Substitutions in an antibody Fv directed at a YadA-like membrane anchor domain

A β-sheet face rich in glycine, alanine and valine offers an antibody few side chains to grip, and its larger hydrophobic residues lie close to polar ones. Such is the site on this target, a Morganellaceae protein containing the YadA-like C-terminal membrane anchor domain of trimeric autotransporter adhesins. All structures and binding effects described here are computed, not measured.

Target sequence: MHSAIDDSRKQAVSSGQQYTNARFTELEASMNGRFNSVEQQMNKNADRANAGIASVAAMANIPYTDNTRFSVGLGAGNYHNGNAVAFGGQLRMENNVNLRTSVSWNSEDSAVYGAGVAFGF

Starting Fv: VH: EVQLVESGGGLVQPGRSLTLSCGASGFPFPSLEEHWVRQAPGKGLEWVSGIHIPLNKTGYADSVKGRFIISRDNAKNSLYLHMRSLTAEDTALYYCAKHVPTFERGPGGLDYWGQGTLVTVSS VL: QSVLTQPPSVSAAPGQKVAISCSGSTSIFKKNKLSWYQQFPGTAPKLLLYDYDKRPSGIPDRFSGSKSGTSATLGITGLQTGDEAVYFCSTSNILDPYVLFGGGTKLTVL

Backbone model:
């Protein structure tokens, strides 16, 4: 009687430990997978940000001409691992108004657009 | 209309030099990239040399490095390939190709190709 | 040593679809743009796709592209006898004049 009760109690504890350990292993694997996914997304976000900064640098360095009504230009930029090229146009209007529009493509998968106007006095 | 026209090909002896030209007309926007690509008879495409215009960088395939020089004349809107020390393995149809950006179309891929100029290197 | 590998030939019947693969090293596919060209005998190559899956103006939507790991795929649906040509993949970089071509794939429409 006592030996059978003790054996049953030991088996119940052992079965509970096996169940708990299996659940813990499953949770650990799930958590590691989620951490790896977050790290990959953080790196991709950093790459996109660097590429966006490179795009702005490329657009800012387009050397439009000063002495023509129309000009088109090209630019390039780099920031950390971000690379970009840019293409833009400038229109000098007779009333001392300059218009610009530009686009940049970078080492990530998005284009960056810009536009501006200047008034002379 | 838009045109790319290669010229300067011909029959030359091994060890000699040759200069290819590519004239461009009708393009409303500047190029991002300009390239020479060759194709031996019955073979695939082989990139030879190129210019990245915004950075003024040039590049060469290993098979031609040290022998070929790419150059550009902005005033004439012309691209050149100066070839020295030619061998039979340089026999090919040489294409001029370029990428011209638009507001919808970024870098990657060569939009415009000429008809090619044939270079034959033989005794 | 940078190599883009394509099958030498593929074939399919009219109206069917076909996929042409282009594979290379991780370093080629990590930072480079990939494009596809069509070449008929005796003519210059024509750009079909750029940046893996983007179609230039005038290319019908039955030409499509995809990327998976170190491989890119050109898909052609509704095959026509006029699609019989050699297809090349090519990689290039934004700030670098270097270009790499695959060996080409001859498509036969039977």
């Amino acid at each position: 009687m006592h030996s059978a009760i003790d054996d049953s109690r030991k088996q119940a504890v052992s079965s509970g430990q096996q169940y708990t350990n299996a659940r813990f292993t499953e949770l650990e694997a799930s958590m590691n997978g989620r951490f790896n996914s977050v790290e990959q997304q953080m790196n991709k976000n950093a790459d996109r940000a660097n590429a966006g900064i490179a795009s702005v640098a490329a657009m800012a360095n387009i050397p439009y001409t000063d002495n023509t009504r129309f000009s088109v230009g090209l630019g390039a930029g780099n920031y950390h691992n971000g690379n970009a090229v840019a293409f833009g146009g400038q229109l000098r209007m007779e009333n001392n108004v300059n218009l610009r529009t530009s686009v940049s493509w970078n080492s990530e998968d998005s284009a960056v657009y810009g536009a501006g106007v200047a008034f002379g006095f | 209309e838009v045109q790319l026209v290669e010229s300067g090909g011909g029959l030359v002896q091994p060890g000699r030099s040759l200069t290819l030209s590519c004239g461009a007309s009708g393009f409303p926007f500047p190029s991002l990239e300009e390239h020479w690509v060759r194709q031996a008879p019955g073979k695939g495409l082989e990139w030879v040399s190129g210019i990245h215009i915004p950075l003024n960088k040039t590049g060469y395939a290993d098979s031609v490095k040290g022998r070929f020089i790419i150059s550009r004349d902005n005033a004439k809107n012309s691209l050149y390939l100066h070839m020295r020390s030619l061998t039979a393995e340089d026999t090919a149809l040489y294409y001029c190709a370029k990428h011209v950006p638009t507001f919808e179309r970024g870098p990657g891929g060569l939009d415009y190709w000429g008809q090619g100029t044939l270079v034959t290197v033989s005794s | 040593q940078s190599v883009l590998t394509q099958p030498p030939s593929v074939s399919a019947a009219p109206g069917q679809k076909v996929a042409i693969s282009c594979s290379g090293s991780t370093s080629i596919f990590k930072k480079n743009k990939l494009s596809w060209y069509q070449q008929f005998p005796g003519t210059a190559p024509k750009l079909l796709l750029y940046d893996y899956d983007k179609r230039p103006s005038g290319i019908p939507d039955r030409f499509s592209g995809s990327k998976s790991g170190t491989s890119a795929t050109l898909g052609i649906t509704g095959l026509q006898t006029g699609d019989e040509a050699v297809y090349f993949c090519s990689t290039s970089n934004i700030l670098d004049p270097y270009v790499l071509f695959g060996g080409g794939t001859k498509l036969t429409v039977l």

Numbering is sequential along each chain and follows no antibody scheme.

(1) Light-chain Leu95Phe replaces a CDR-L3 leucine that contacts only target Asn83. Against the target, it makes for a better predicted binder and becomes the working design. The ring keeps that contact and adds target Ala84, Val85, Asn106 and Ser107. Its broad face probably spans neighbouring strands well enough to outweigh some packing lost elsewhere.

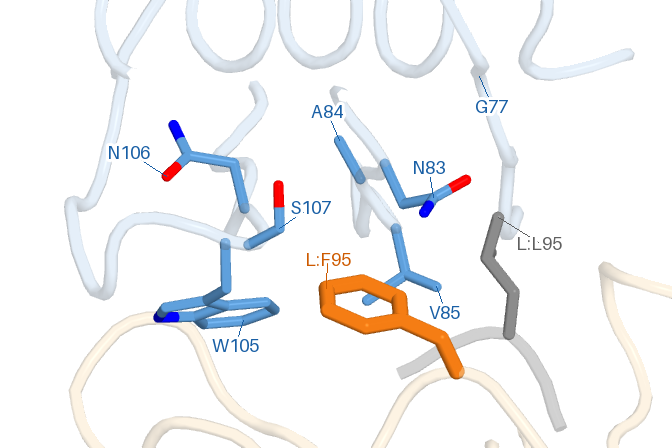
Light-chain Leu95Phe, with the old side chain gray, the new one orange and target residues, including Asn83, Val85 and Asn106, blue. Each close-up shows one of several predicted models, with close polar atoms joined by dashes; the text follows the consensus of the predictions, so the two can differ.

(2) Heavy-chain Phe29Tyr alters a CDR-H1 ring lying against target Val72 and Phe87, while light-chain Phe95Met replaces the ring just introduced. The prediction, in summary, is a setback. The tyrosine keeps the same partners, but methionine holds only target Asn83 and Ala84, so reduced coverage may be responsible.

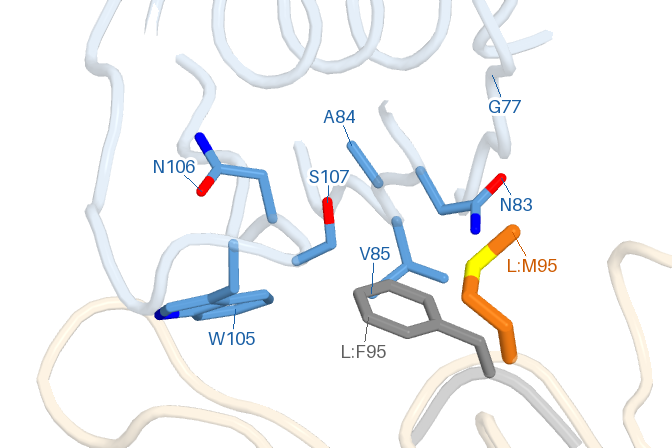
Light-chain Phe95Met beside target Asn83, Ala84 and Asn106.

(3) Heavy-chain Pro101Tyr and Phe103Tyr alter CDR-H3, where the proline meets target Phe87 and Trp105, and the phenylalanine covers target Phe87, Gly88 and Thr101 through Val103. The predicted affinity trails that of the working design. Heavy-chain Tyr101 adds target Leu74 and Val85, while heavy-chain Tyr103 trades packing at target Gly88 and Thr101 for a hydrogen bond to the latter. Burying hydroxyls may cost more than it returns.

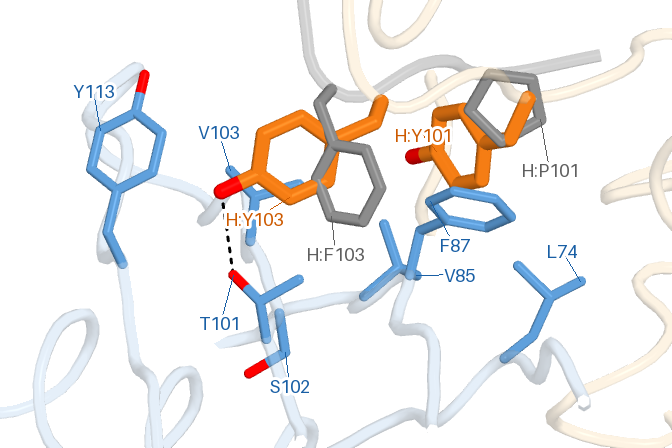
Heavy-chain Pro101Tyr and Phe103Tyr with target Leu74, Phe87 and Thr101.

(4) Heavy-chain Pro28Thr, Pro101Leu and Glu104Thr replace, respectively, a residue grazing target Val72, the proline against target Phe87 and Trp105, and a glutamate without a stable partner. In this model, they appear to leave the Fv better at binding, and all are carried forward. Leucine keeps the proline's contacts and reaches target Leu74, while the threonines gain none. Added nonpolar contact plausibly helps, although no substitution is tested alone.

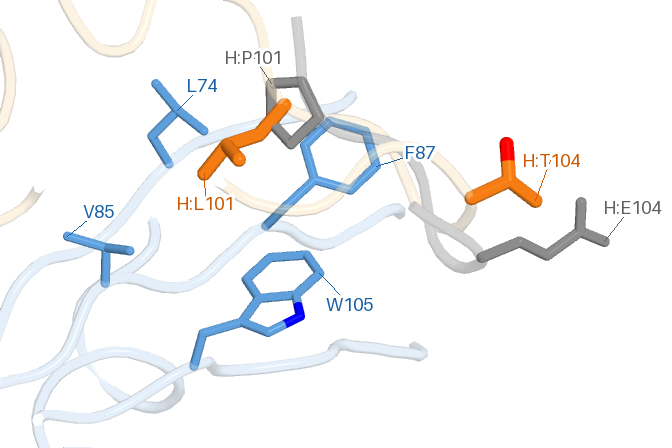
Heavy-chain Pro101Leu and Glu104Thr with target Leu74, Phe87 and Trp105.

(5) Heavy-chain Phe29Ile and Phe103Val remove two rings that share target Phe87, and light-chain Ile94Leu changes a residue skimming target Val85. Together they make for a worse predicted binder. The leucine settles against target Val85, but the isoleucine disengages and the valine retains only target Phe87. The smaller, β-branched side chains probably lack the rings' reach.

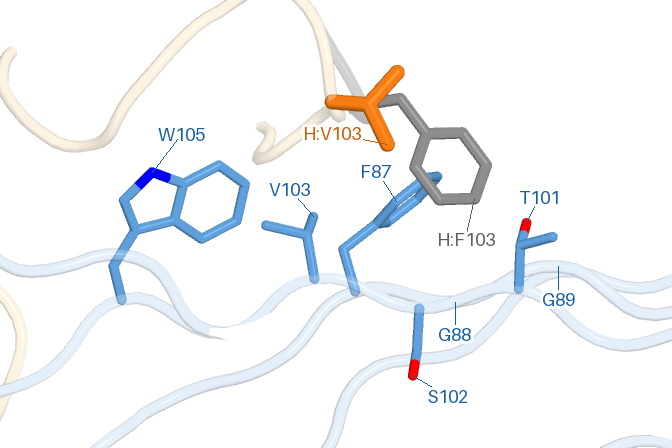
Heavy-chain Phe103Val with target Phe87, Gly88 and Thr101.

(6) Heavy-chain Leu55Pro replaces a CDR-H2 contact with target Ala76, while light-chain Ile94Pro and Phe95Leu change a marginal neighbour of target Val85 and the strand-spanning ring. The computed result is a large setback. No reliable bound structure emerges, so contacts cannot explain it. The prolines may distort their loops, compounding the loss of the ring.

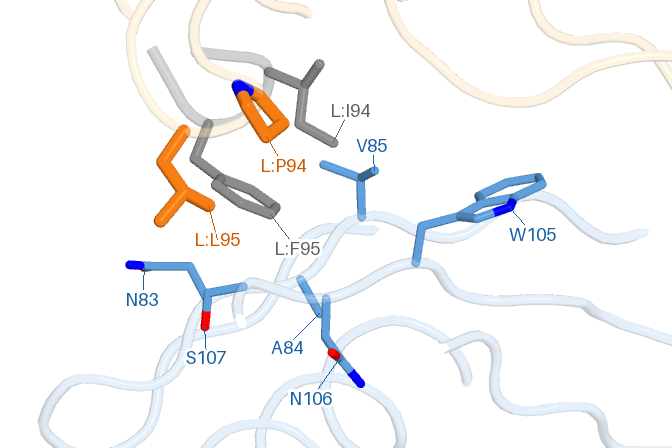
Light-chain Ile94Pro and Phe95Leu, superimposed on the earlier design's pose, near target Asn83, Val85 and Asn106.

(7) Heavy-chain Phe103Tyr and Arg105Ile change the ring covering target Phe87 and Val103 and an arginine brushing target Trp105. The expected affinity falls below that of the working design. Isoleucine now rests on that tryptophan, but tyrosine has no persistent contact, suggesting that its hydroxyl is poorly accommodated.

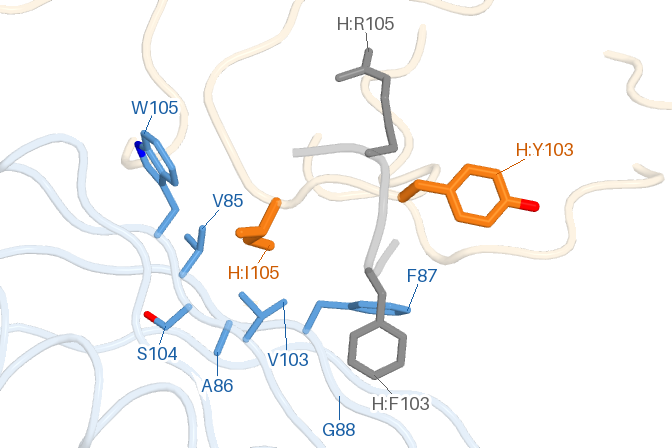
Heavy-chain Phe103Tyr and Arg105Ile with target Phe87, Val103 and Trp105.

(8) Heavy-chain Glu33Gln neutralises a CDR-H1 residue with no stable target contact, and heavy-chain Gly106Glu adds charge where CDR-H3 grazes target Trp105. In this model, the pair appears to improve binding, and the mutant becomes the working design. Neither residue gains a partner, although heavy-chain Pro54 now reaches target Gly75 and Ala76. Direct contacts do not explain the gain, which may reflect loop shape or charge distribution.

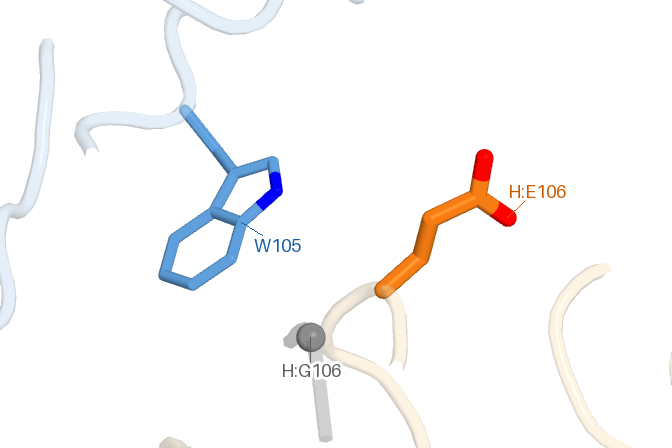
Heavy-chain Gly106Glu beside target Trp105.

(9) Heavy-chain Thr102Ser trims a residue in light contact with target Phe87 and Trp105, and light-chain Phe95Gln replaces the ring spanning target Val85 and Asn106. They make for a far worse predicted binder. Serine remains peripheral, while glutamine hydrogen-bonds to the backbone of target Gly77 and Ala84 but packs only against target Asn83. These bonds seem a poor exchange for aromatic surface.

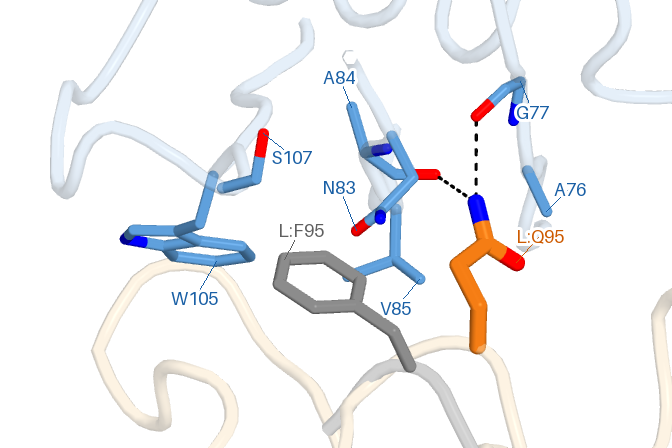
Light-chain Phe95Gln with target Gly77, Asn83 and Ala84.

(10) Heavy-chain Leu101Tyr replaces the leucine lying among target Leu74, Phe87 and Trp105. The modelled outcome is a setback. Tyrosine has the same partners, so contacts alone give no explanation. Its bulk or hydroxyl may suit this nonpolar patch less well.

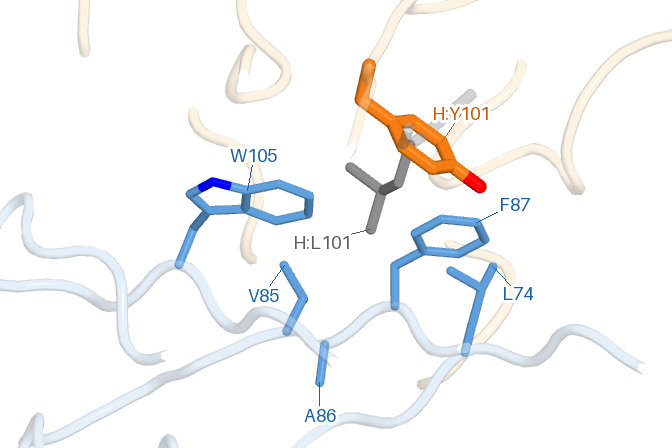
Heavy-chain Leu101Tyr among target Leu74, Phe87 and Trp105.

(11) Heavy-chain Phe29Thr and Phe103Tyr alter both rings on target Phe87, and light-chain Phe95Val removes the ring over target Asn83 through Val85. The predicted affinity trails far behind that of the working design. The complex cannot be modelled with confidence, so weakened packing at all three positions is only a possible cause.

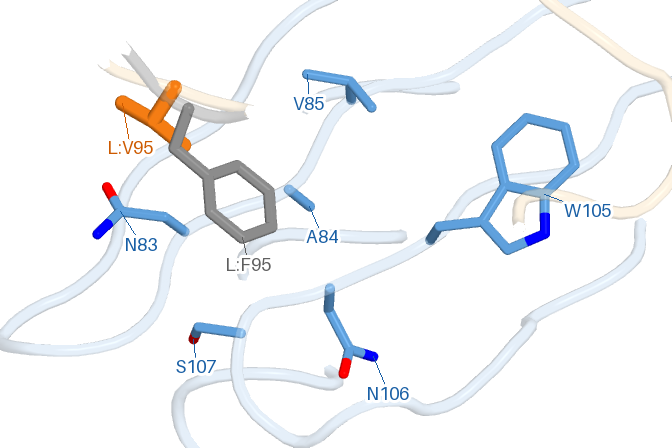
Light-chain Phe95Val, overlaid on the earlier design's pose, near target Asn83, Val85 and Ser107.

(12) Heavy-chain Ser31Gln enlarges a residue skimming target Leu74, and heavy-chain Thr102Phe enlarges one at the edge of target Phe87 and Trp105. In this model, they appear to leave the Fv far worse at binding. Both remain peripheral, while heavy-chain Phe29 loses target Phe87 and heavy-chain Pro54 loses target Ala76. The extra bulk may displace neighbouring residues.

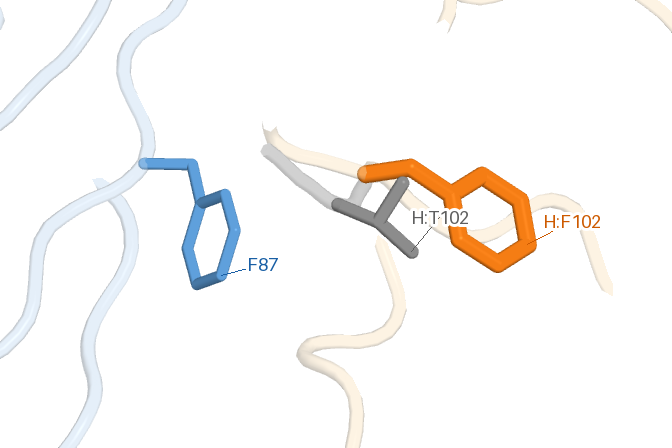
Heavy-chain Thr102Phe beside target Phe87.

(13) Heavy-chain Leu101Tyr and Phe103Leu change two CDR-H3 residues that meet at target Phe87. The combination makes for a far worse predicted binder. Tyrosine adds target Val85 and Ala86 and a hydrogen bond to the backbone of target Trp105, but leucine keeps only target Phe87. Because the tyrosine alone costs less in mutant 10, losing the ring's coverage probably deepens the decline.

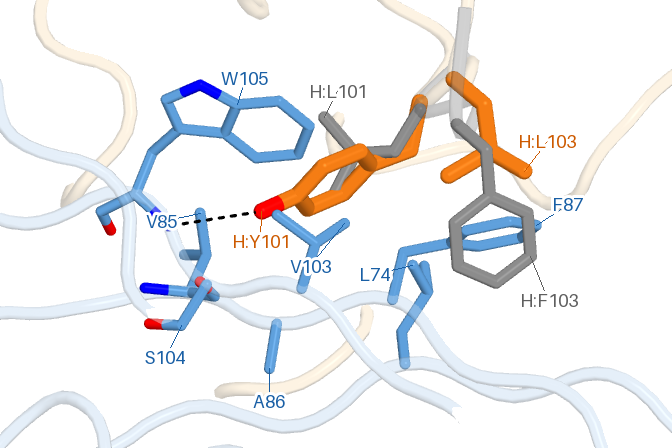
Heavy-chain Leu101Tyr and Phe103Leu with target Val85, Phe87 and Trp105.

(14) Heavy-chain Glu106His replaces the glutamate that only brushes target Trp105. In summary, a setback is predicted. Histidine lies against the tryptophan, but heavy-chain Pro54 loses target Ala76. That shift, or the missing negative charge, may outweigh the new contact.

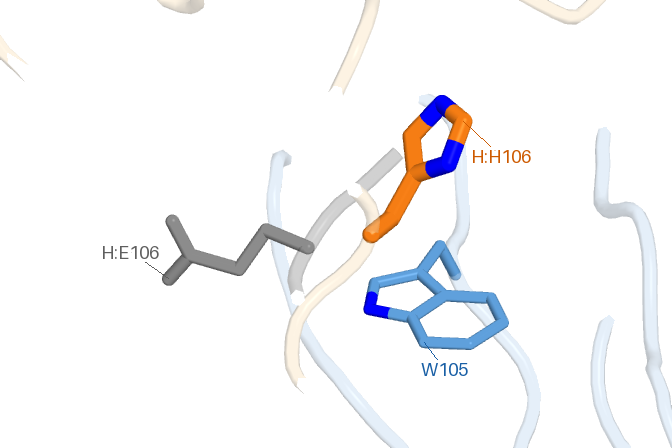
Heavy-chain Glu106His beside target Trp105.

(15) Heavy-chain Leu55Tyr, Leu101Phe and Arg105Ile replace, respectively, the leucine on target Ala76, the leucine among target Leu74, Phe87 and Trp105, and the arginine grazing that tryptophan. The computed affinity trails that of the working design. Tyrosine gains hydrogen bonds to the backbone of target Gly77 and Ala84, and isoleucine finds no stable partner. Phenylalanine exchanges target Leu74 and Trp105 for the smaller Val85 and Ala86, possibly an unfavourable trade.

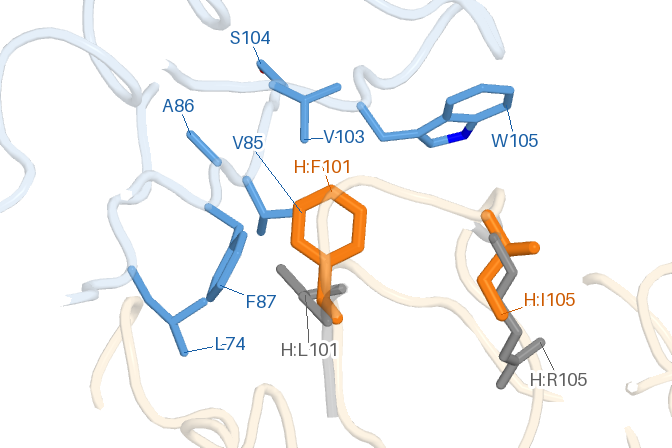
Heavy-chain Leu101Phe and Arg105Ile with target Val85, Phe87 and Trp105.

The best design overall is mutant 8, which carries light-chain Leu95Phe and heavy-chain Pro28Thr, Glu33Gln, Pro101Leu, Glu104Thr and Gly106Glu. It is predicted to bind far better than the starting Fv, and its interface is modelled with moderate confidence.

Final Fv: VH: EVQLVESGGGLVQPGRSLTLSCGASGFTFPSLQEHWVRQAPGKGLEWVSGIHIPLNKTGYADSVKGRFIISRDNAKNSLYLHMRSLTAEDTALYYCAKHVLTFTREPGGLDYWGQGTLVTVSS VL: QSVLTQPPSVSAAPGQKVAISCSGSTSIFKKNKLSWYQQFPGTAPKLLLYDYDKRPSGIPDRFSGSKSGTSATLGITGLQTGDEAVYFCSTSNIFDPYVLFGGGTKLTVL

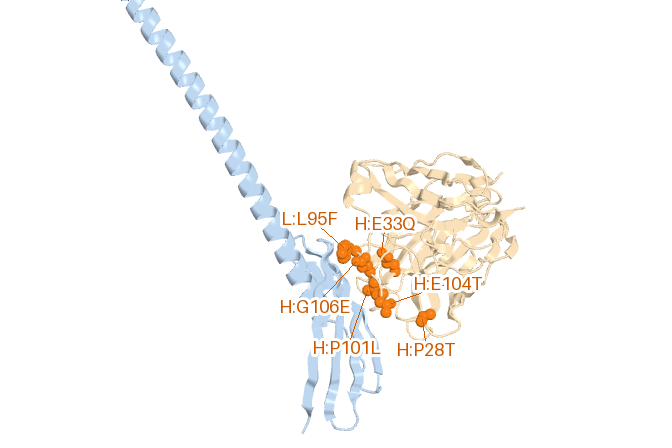
The final complex, with the target pale blue, the Fv pale orange and side chains that differ from the start as orange spheres.

For this target, the predictions favour broad nonpolar coverage across the strands. Phenylalanine is preferred at light-chain 95, over target Asn83 through Val85, Asn106 and Ser107, and at heavy-chain 103, over target Phe87, Gly88 and Thr101 through Val103. At heavy-chain 101, leucine suits target Leu74, Phe87 and Trp105 better than tyrosine does. Heavy-chain Phe29, Pro30, Leu32, Pro54, Leu55 and Pro107 complete the hydrophobic surface, and light-chain Lys33 forms a salt bridge with target Asp109 whose contribution is untested. At the rim, glutamate is favoured over histidine at heavy-chain 106. The predictions argue against shrinking the interface phenylalanines, making them polar, or adding bulk or proline around them, although most of this evidence comes from combined substitutions. No mutant that gains a hydrogen bond to the target is predicted to bind better.